Interviewer: The target is the putative host cell surface-exposed lipoprotein Ltp-like HTH region domain-containing protein from Lactobacillus sp. XA3.

Target sequence: MKHLNVKWNKMALKQAKSYAKDMICSKKVLRDRLTQSVSDGGSAYTAAQAQFAVKNLKVNWNKNALEEAKSLKRQGNSRSFIEQALKKSEYSYEKSEIDYAMKNLK

Starting binder: MFTDEELEEKAEQLLDAAFDLAEAAKEADLEKIEELAEEFRKRYEEFIEVAESISDEELRKEALRFADIQLSAFQLAVAKASQ

Structure prediction before any mutation:
Amino acid sequence: MKHLNVKWNKMALKQAKSYAKDMICSKKVLRDRLTQSVSDGGSAYTAAQAQFAVKNLKVNWNKNALEEAKSLKRQGNSRSFIEQALKKSEYSYEKSEIDYAMKNLK
Amino acid sequence: MFTDEELEEKAEQLLDAAFDLAEAAKEADLEKIEELAEEFRKRYEEFIEVAESISDEELRKEALRFADIQLSAFQLAVAKASQ
Repeated sequence: MKHLNVKWNKMALKQAKSYAKDMICSKKVLRDRLTQSVSDGGSAYTAAQAQFAVKNLKVNWNKNALEEAKSLKRQGNSRSFIEQALKKSEYSYEKSEIDYAMKNLK
Repeated sequence: MFTDEELEEKAEQLLDAAFDLAEAAKEADLEKIEELAEEFRKRYEEFIEVAESISDEELRKEALRFADIQLSAFQLAVAKASQ
């Protein structure tokens, strides 16, 4: 089992790279997509494989938070609403990422 | 007898075929979907041949699970494109 996880970790990372091309999201949302069933739109990796993938994926999570904040602002939402929304389960950004996004949101 | 490197190579090829099909399915390019479905089936059969030859029961089960997941994703993508 331990030696075998290395190969599937690599496949999970390859899948994570594919998802990252298609969507802007937080680490948690991406990890969740990797573990979700195929019928739910995911790839059914184990939690350990998904964690490895997200940990080793080269994505600017701060920039993602900012881009989603900009999108929410374009929809007409207040700064207060945006900051709270980025915490919600659909976004699930970390405090530091939210702080970065709100600081750079014009 | 297939090596660990051959298993990984076939897994990557199967995953690449799945990605190509998923991309075509999002664009609803039916002609390309048909072509990529044949490519996926080829890569799937090649991977299954390697997976079923694995003597280590745990590795064999993991490889077959990986293949089943990719096949399920393939079937779902084709079904959605046919709507």

Designer: All structures and binding effects here are computed, not measured, and may be mistaken.

Interviewer: The first round changes the binder's F to V at position 19 and K to R at position 26. F19 lies against the target's K14, Q15 and S18, and K26 forms a salt bridge with its D22. How does recognition fare?

Designer: Predicted recognition suffers badly, so the starting design remains the reference. R26 keeps the salt bridge, but V19 reaches only S18. Valine may be too small to cover this stretch of target helix.

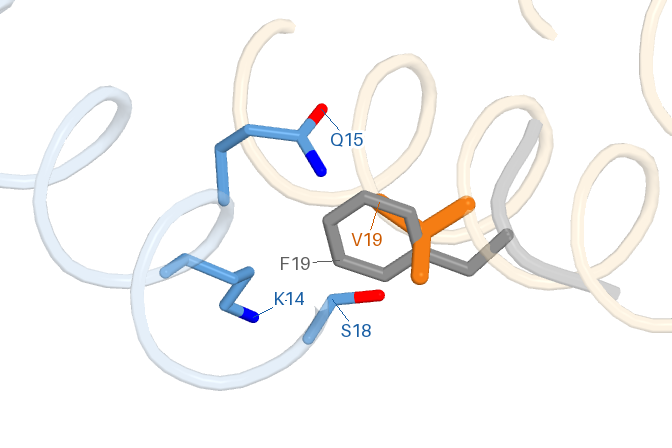
F to V at position 19 beside target K14, Q15 and S18, with the old side chain gray, the new orange and target residues blue. Only one of the repeated predictions is pictured each time, with dashes for its possible hydrogen bonds; the text counts only contacts that most of the models share.

Interviewer: Next come D to I at position 4, A to L at position 11 and A to P at position 63. The originals touch target K7, M11 and W8, respectively. Keep or toss?

Designer: Toss; predicted binding worsens sharply. No reliable bound arrangement emerges. Leucine might crowd the space alanine fills, but any of the replacements could contribute.

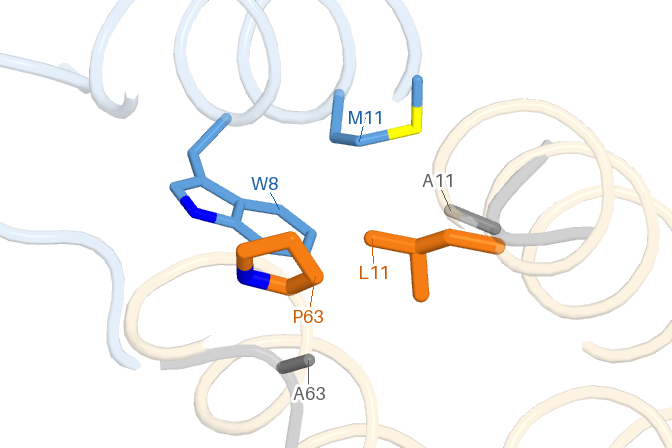
A to L at position 11 and A to P at position 63, overlaid on the earlier pose near target W8 and M11.

Interviewer: Take E to R at position 12, E to Q at position 58 and E to Y at position 62. E12 pairs with target K10 and touches M11, E58 grazes target L4, and E62 contacts that leucine and hydrogen-bonds to target W8. An improvement?

Designer: No, a large predicted step backward, with no dependable pose. Removing acids and adding arginine plausibly suits this lysine-rich surface poorly.

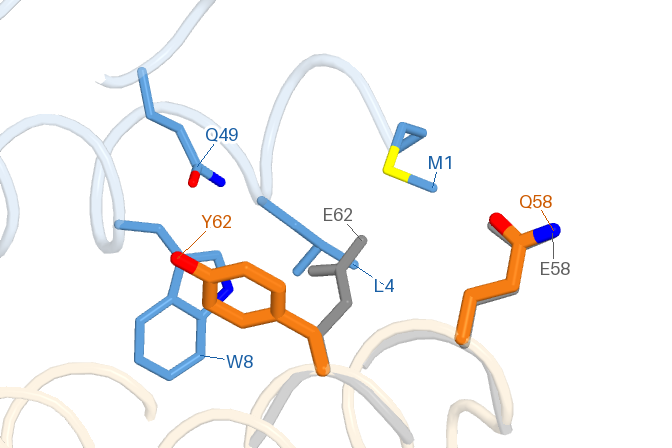
E to Y at position 62 and E to Q at position 58, overlaid on the earlier pose near target M1, L4, W8 and Q49.

Interviewer: What about F to I at position 19 with S to Q at position 72? F19 covers target K14, Q15 and S18, while S72 hardly reaches target V38. Would this outcompete the reference?

Designer: Yes, it is predicted to, and it becomes the reference. I19 contacts target Q15 and S18, Q72 rests against V38, and binder E12 gains a salt bridge to target K14. Isoleucine covers more than valine did and glutamine reaches farther than serine, so either may help.

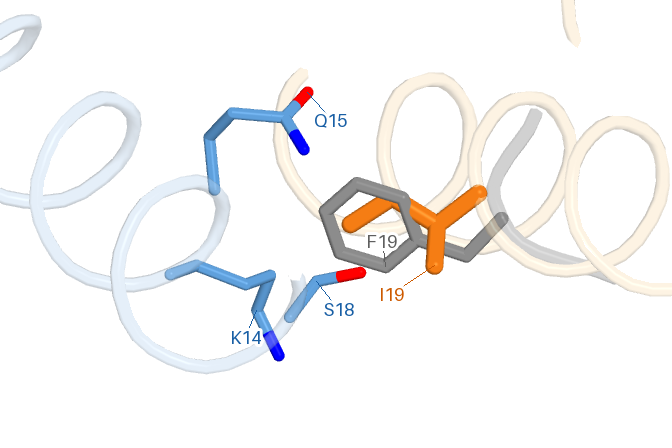
F to I at position 19 beside target K14, Q15 and S18.

Interviewer: Now E to Y at position 12 and F to K at position 66. E12 pairs with target K10 and K14, and F66 lies against target W8 and M11. Would ordering this give me a better binder?

Designer: No, a much worse one in the prediction, with its placement uncertain. It probably suffers from losing the acid and putting a charge against a hydrophobic patch.

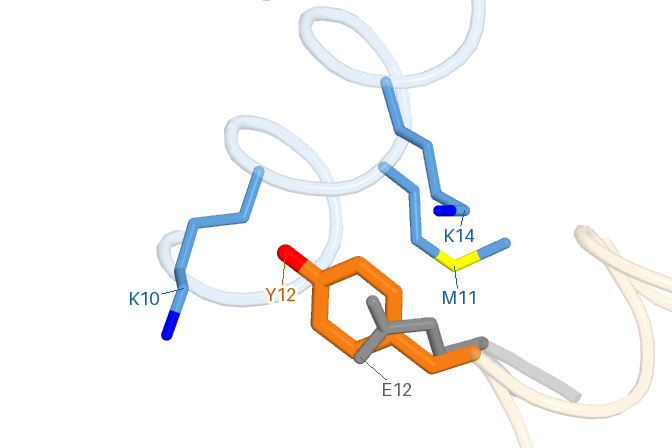
E to Y at position 12 beside target K10, M11 and K14.

Interviewer: Consider E to Q at position 12, Q to Y at position 70 and L to A at position 76. E12 bridges those lysines, while Q70 and L76 just brush target Y45 and V38. Should I expect a boost?

Designer: No, expect a steep decline, without a trustworthy pose. Glutamine has glutamate's shape without its charge, hinting that charge matters, though the other replacements cloud that inference.

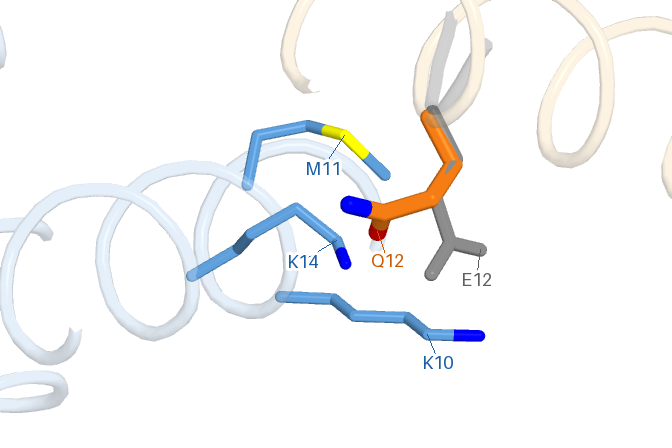
E to Q at position 12, overlaid on the earlier pose near target K10, M11 and K14.

Interviewer: How do L to M at position 15 and E to T at position 62 affect recognition? L15 sits against target M11 and K14, and E62 hydrogen-bonds to target W8.

Designer: Predicted recognition suffers greatly, and no convincing complex forms. Threonine may be too short for that bond, and flexible methionine may fit less snugly than leucine.

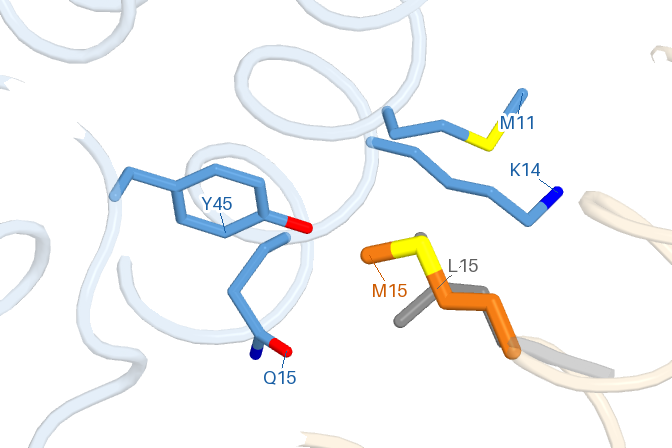
L to M at position 15 beside target M11, K14, Q15 and Y45.

Interviewer: This round has A to P at position 63, I to V at position 69 and A to K at position 73. A63 touches target W8, I69 touches A44, and A73 skims V38. Keep or toss?

Designer: Keep; predicted binding improves, making this the reference. P63 contacts target L4 and W8, V69 meets S43, and K73 hydrogen-bonds to Q15 and S43 while leaning on V38. Binder D4 also gains a bond to the backbone of target N5. Lysine's reach is an appealing explanation, though credit can't be separated. Proline evidently can fit here, despite the earlier combination.

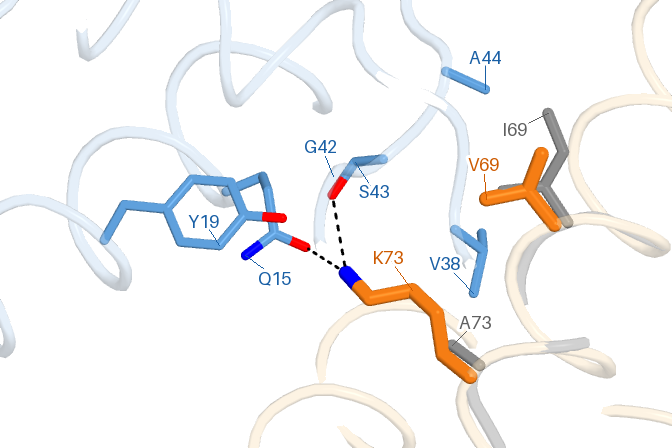
A to K at position 73 and I to V at position 69 among target Q15, Y19, V38, G42, S43 and A44.

Interviewer: Next are E to G at position 34, R to H at position 65 and K to A at position 80. Only R65 has a steady contact, a hydrogen bond to the backbone of target A44. Is this an improvement?

Designer: No, it's predicted to be on par, so the reference stays. H65 makes the same bond and the others remain out of contact, which probably explains the tie.

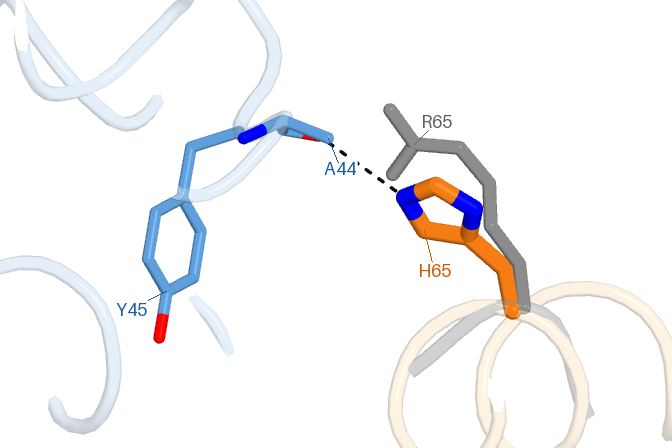
R to H at position 65 beside target A44 and Y45.

Interviewer: Take E to Y at position 12, L to Y at position 15 and D to Q at position 16. E12 pairs with target K10 and K14, L15 contacts M11 and K14, and D16 also pairs with K14. Would this outcompete the reference?

Designer: No, it is predicted to lose heavily, with no settled pose. Target K14 loses its acidic partners, and the tyrosines may crowd the interface.

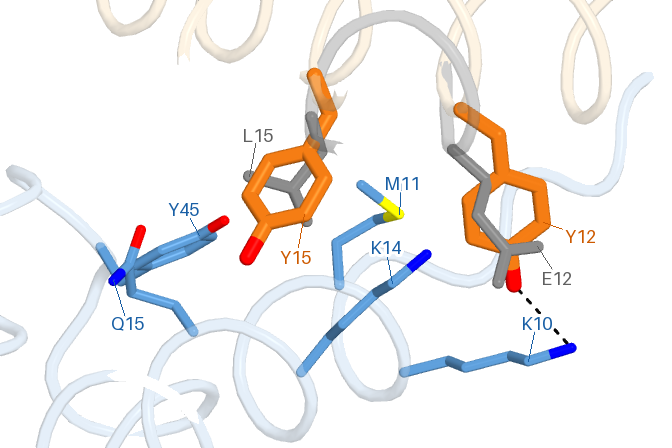
L to Y at position 15 and E to Y at position 12 near target K10, M11, K14, Q15 and Y45.

Interviewer: Would ordering L to Y at position 59 with Q to V at position 70 give me a better binder? L59 lies along target K2, H3 and L4, and Q70 grazes target Y45.

Designer: No, a worse one by prediction. Y59 retains only target L4, V70 makes no lasting contact, and binder D4 loses its hold on target L4 and N5. Tyrosine may displace the target's N-terminal loop.

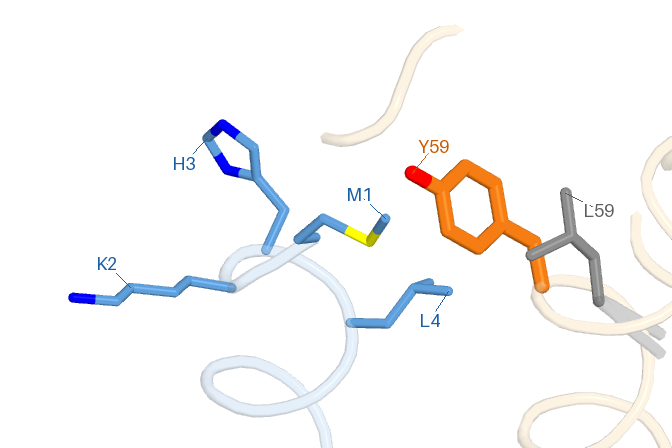
L to Y at position 59 beside target M1, K2, H3 and L4.

Interviewer: Now L to M at position 7, E to R at position 8 and Q to F at position 72. L7 touches target V6, E8 binds the K7 backbone and pairs with K10, and Q72 touches V38. Should I expect a boost?

Designer: No, expect a large decline. M7 and F72 add contacts with target L4 and S39, respectively, but R8 gives up the salt bridge and sits near target K7. Repulsion likely outweighs the extra packing.

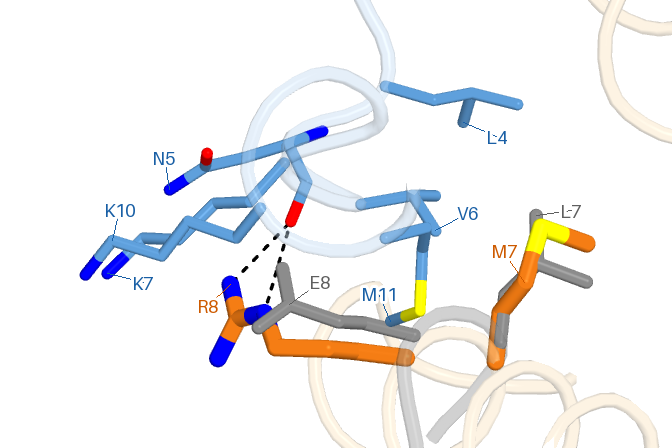
E to R at position 8 and L to M at position 7 near target L4, N5, V6, K7, K10 and M11.

Interviewer: What happens to recognition with L to I at position 15, I to M at position 19 and E to D at position 62? L15 contacts target M11 and K14, I19 now spans K14, Q15 and S18, and E62 bonds to W8.

Designer: It suffers severely in the prediction. I15 keeps its partners, but M19 touches only target K14, and D62 loses the hydrogen bond. Poorer coverage of the target helix is one possible cause.

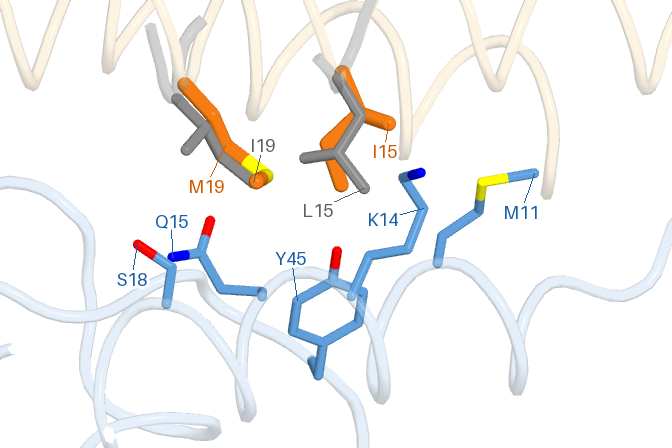
L to I at position 15 and I to M at position 19 near target M11, K14, Q15, S18 and Y45.

Interviewer: Next, E to D at position 8, L to G at position 15 and E to Y at position 62. The originals engage target K10, M11 and W8, respectively, among others. Keep or toss?

Designer: Toss; modelled binding worsens greatly. D8 loses the salt bridge, G15 makes no steady contact, and Y62 scarcely meets target W8. Glycine probably leaves a hole and may loosen the binder's first helix.

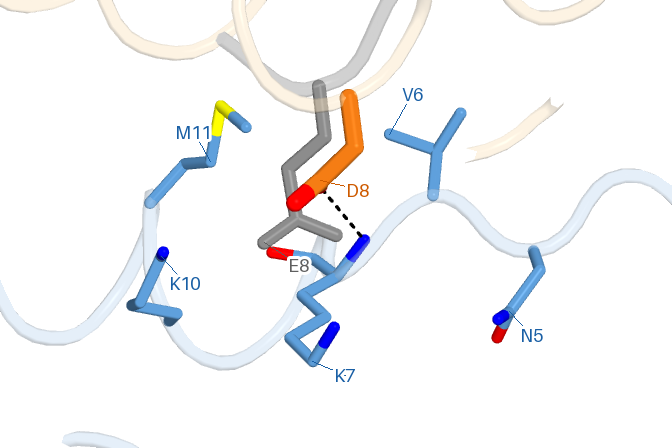
E to D at position 8 beside target N5, V6, K7, K10 and M11.

Interviewer: Is A to S at position 11 with D to Y at position 16 an improvement? A11 touches target W8, and D16 pairs with target K14.

Designer: No, a predicted step backward. S11 contacts target W8 and M11, while Y16 touches K14 without a salt bridge. The lost charge or a hydroxyl in a hydrophobic patch could be responsible.

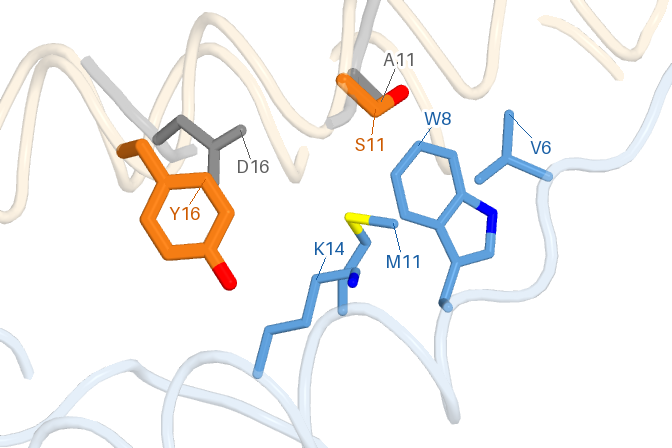
A to S at position 11 and D to Y at position 16 near target V6, W8, M11 and K14.

Interviewer: Would E to D at position 62 with V to I at position 69 outcompete the reference? E62 bonds to target W8, and V69 touches target S43.

Designer: Plausibly not; they are predicted to be evenly matched, and the reference stays. D62 touches target W8 without bonding, and I69 contacts V38 and A44. Either that bond is dispensable or isoleucine compensates.

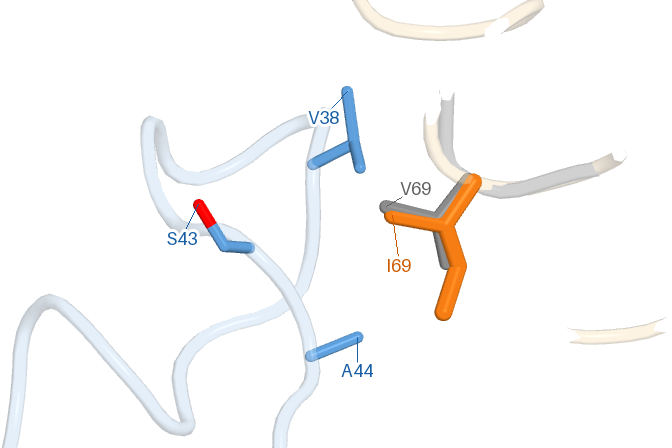
V to I at position 69 beside target V38, S43 and A44.

Interviewer: Would ordering F to Y at position 2 with Q to E at position 72 give me a better binder? F2 has no steady contact, and Q72 rests on target V38.

Designer: No, an equivalent one by prediction, so neither is kept. Y2 stays out of contact and E72 still meets target V38, suggesting length matters more than charge there.

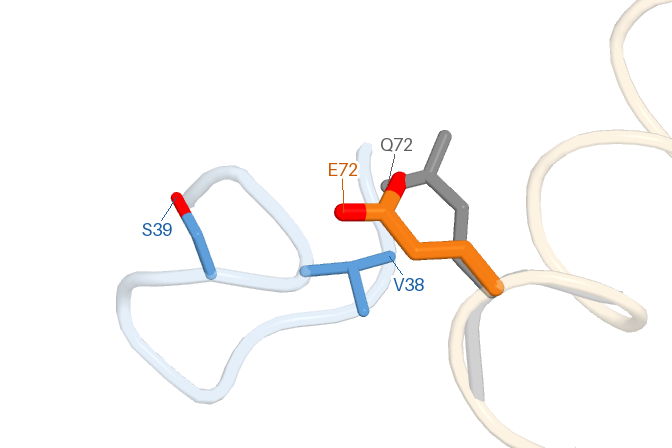
Q to E at position 72 beside target V38 and S39.

Interviewer: Which design comes out best?

Designer: The one carrying I19, P63, V69, Q72 and K73, predicted to bind far better than the start: MFTDEELEEKAEQLLDAAIDLAEAAKEADLEKIEELAEEFRKRYEEFIEVAESISDEELRKEPLRFADVQLQKFQLAVAKASQ

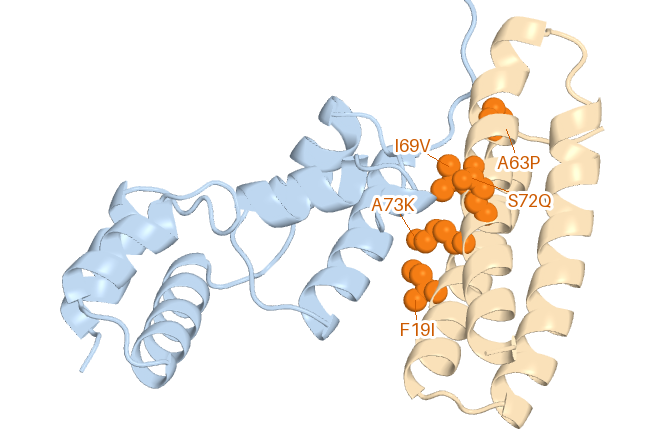
The final complex, with target pale blue, binder pale orange and side chains differing from the start as orange spheres.

Interviewer: What does this target want from a binder?

Designer: Replacements come in groups, so single-position preferences are inferences. On the binder's first helix, the predictions favor acidic E8, E12 and D16 facing target K10 and K14, with small A11 and hydrophobic L15 and I19 against the target helix. On its third helix, they favor L59 along the target's N-terminal loop, and an acid at 62, P63 and aromatic F66 around target W8. Long polar side chains at binder positions 72 and 73 reach target V38, with K73 bonding to target Q15 and S43. Binder positions 65 and 69 appear more forgiving.

The predictions argue against removing or reversing the first helix's interface acids, replacing L15, putting valine or methionine at 19, or placing a charge at 66.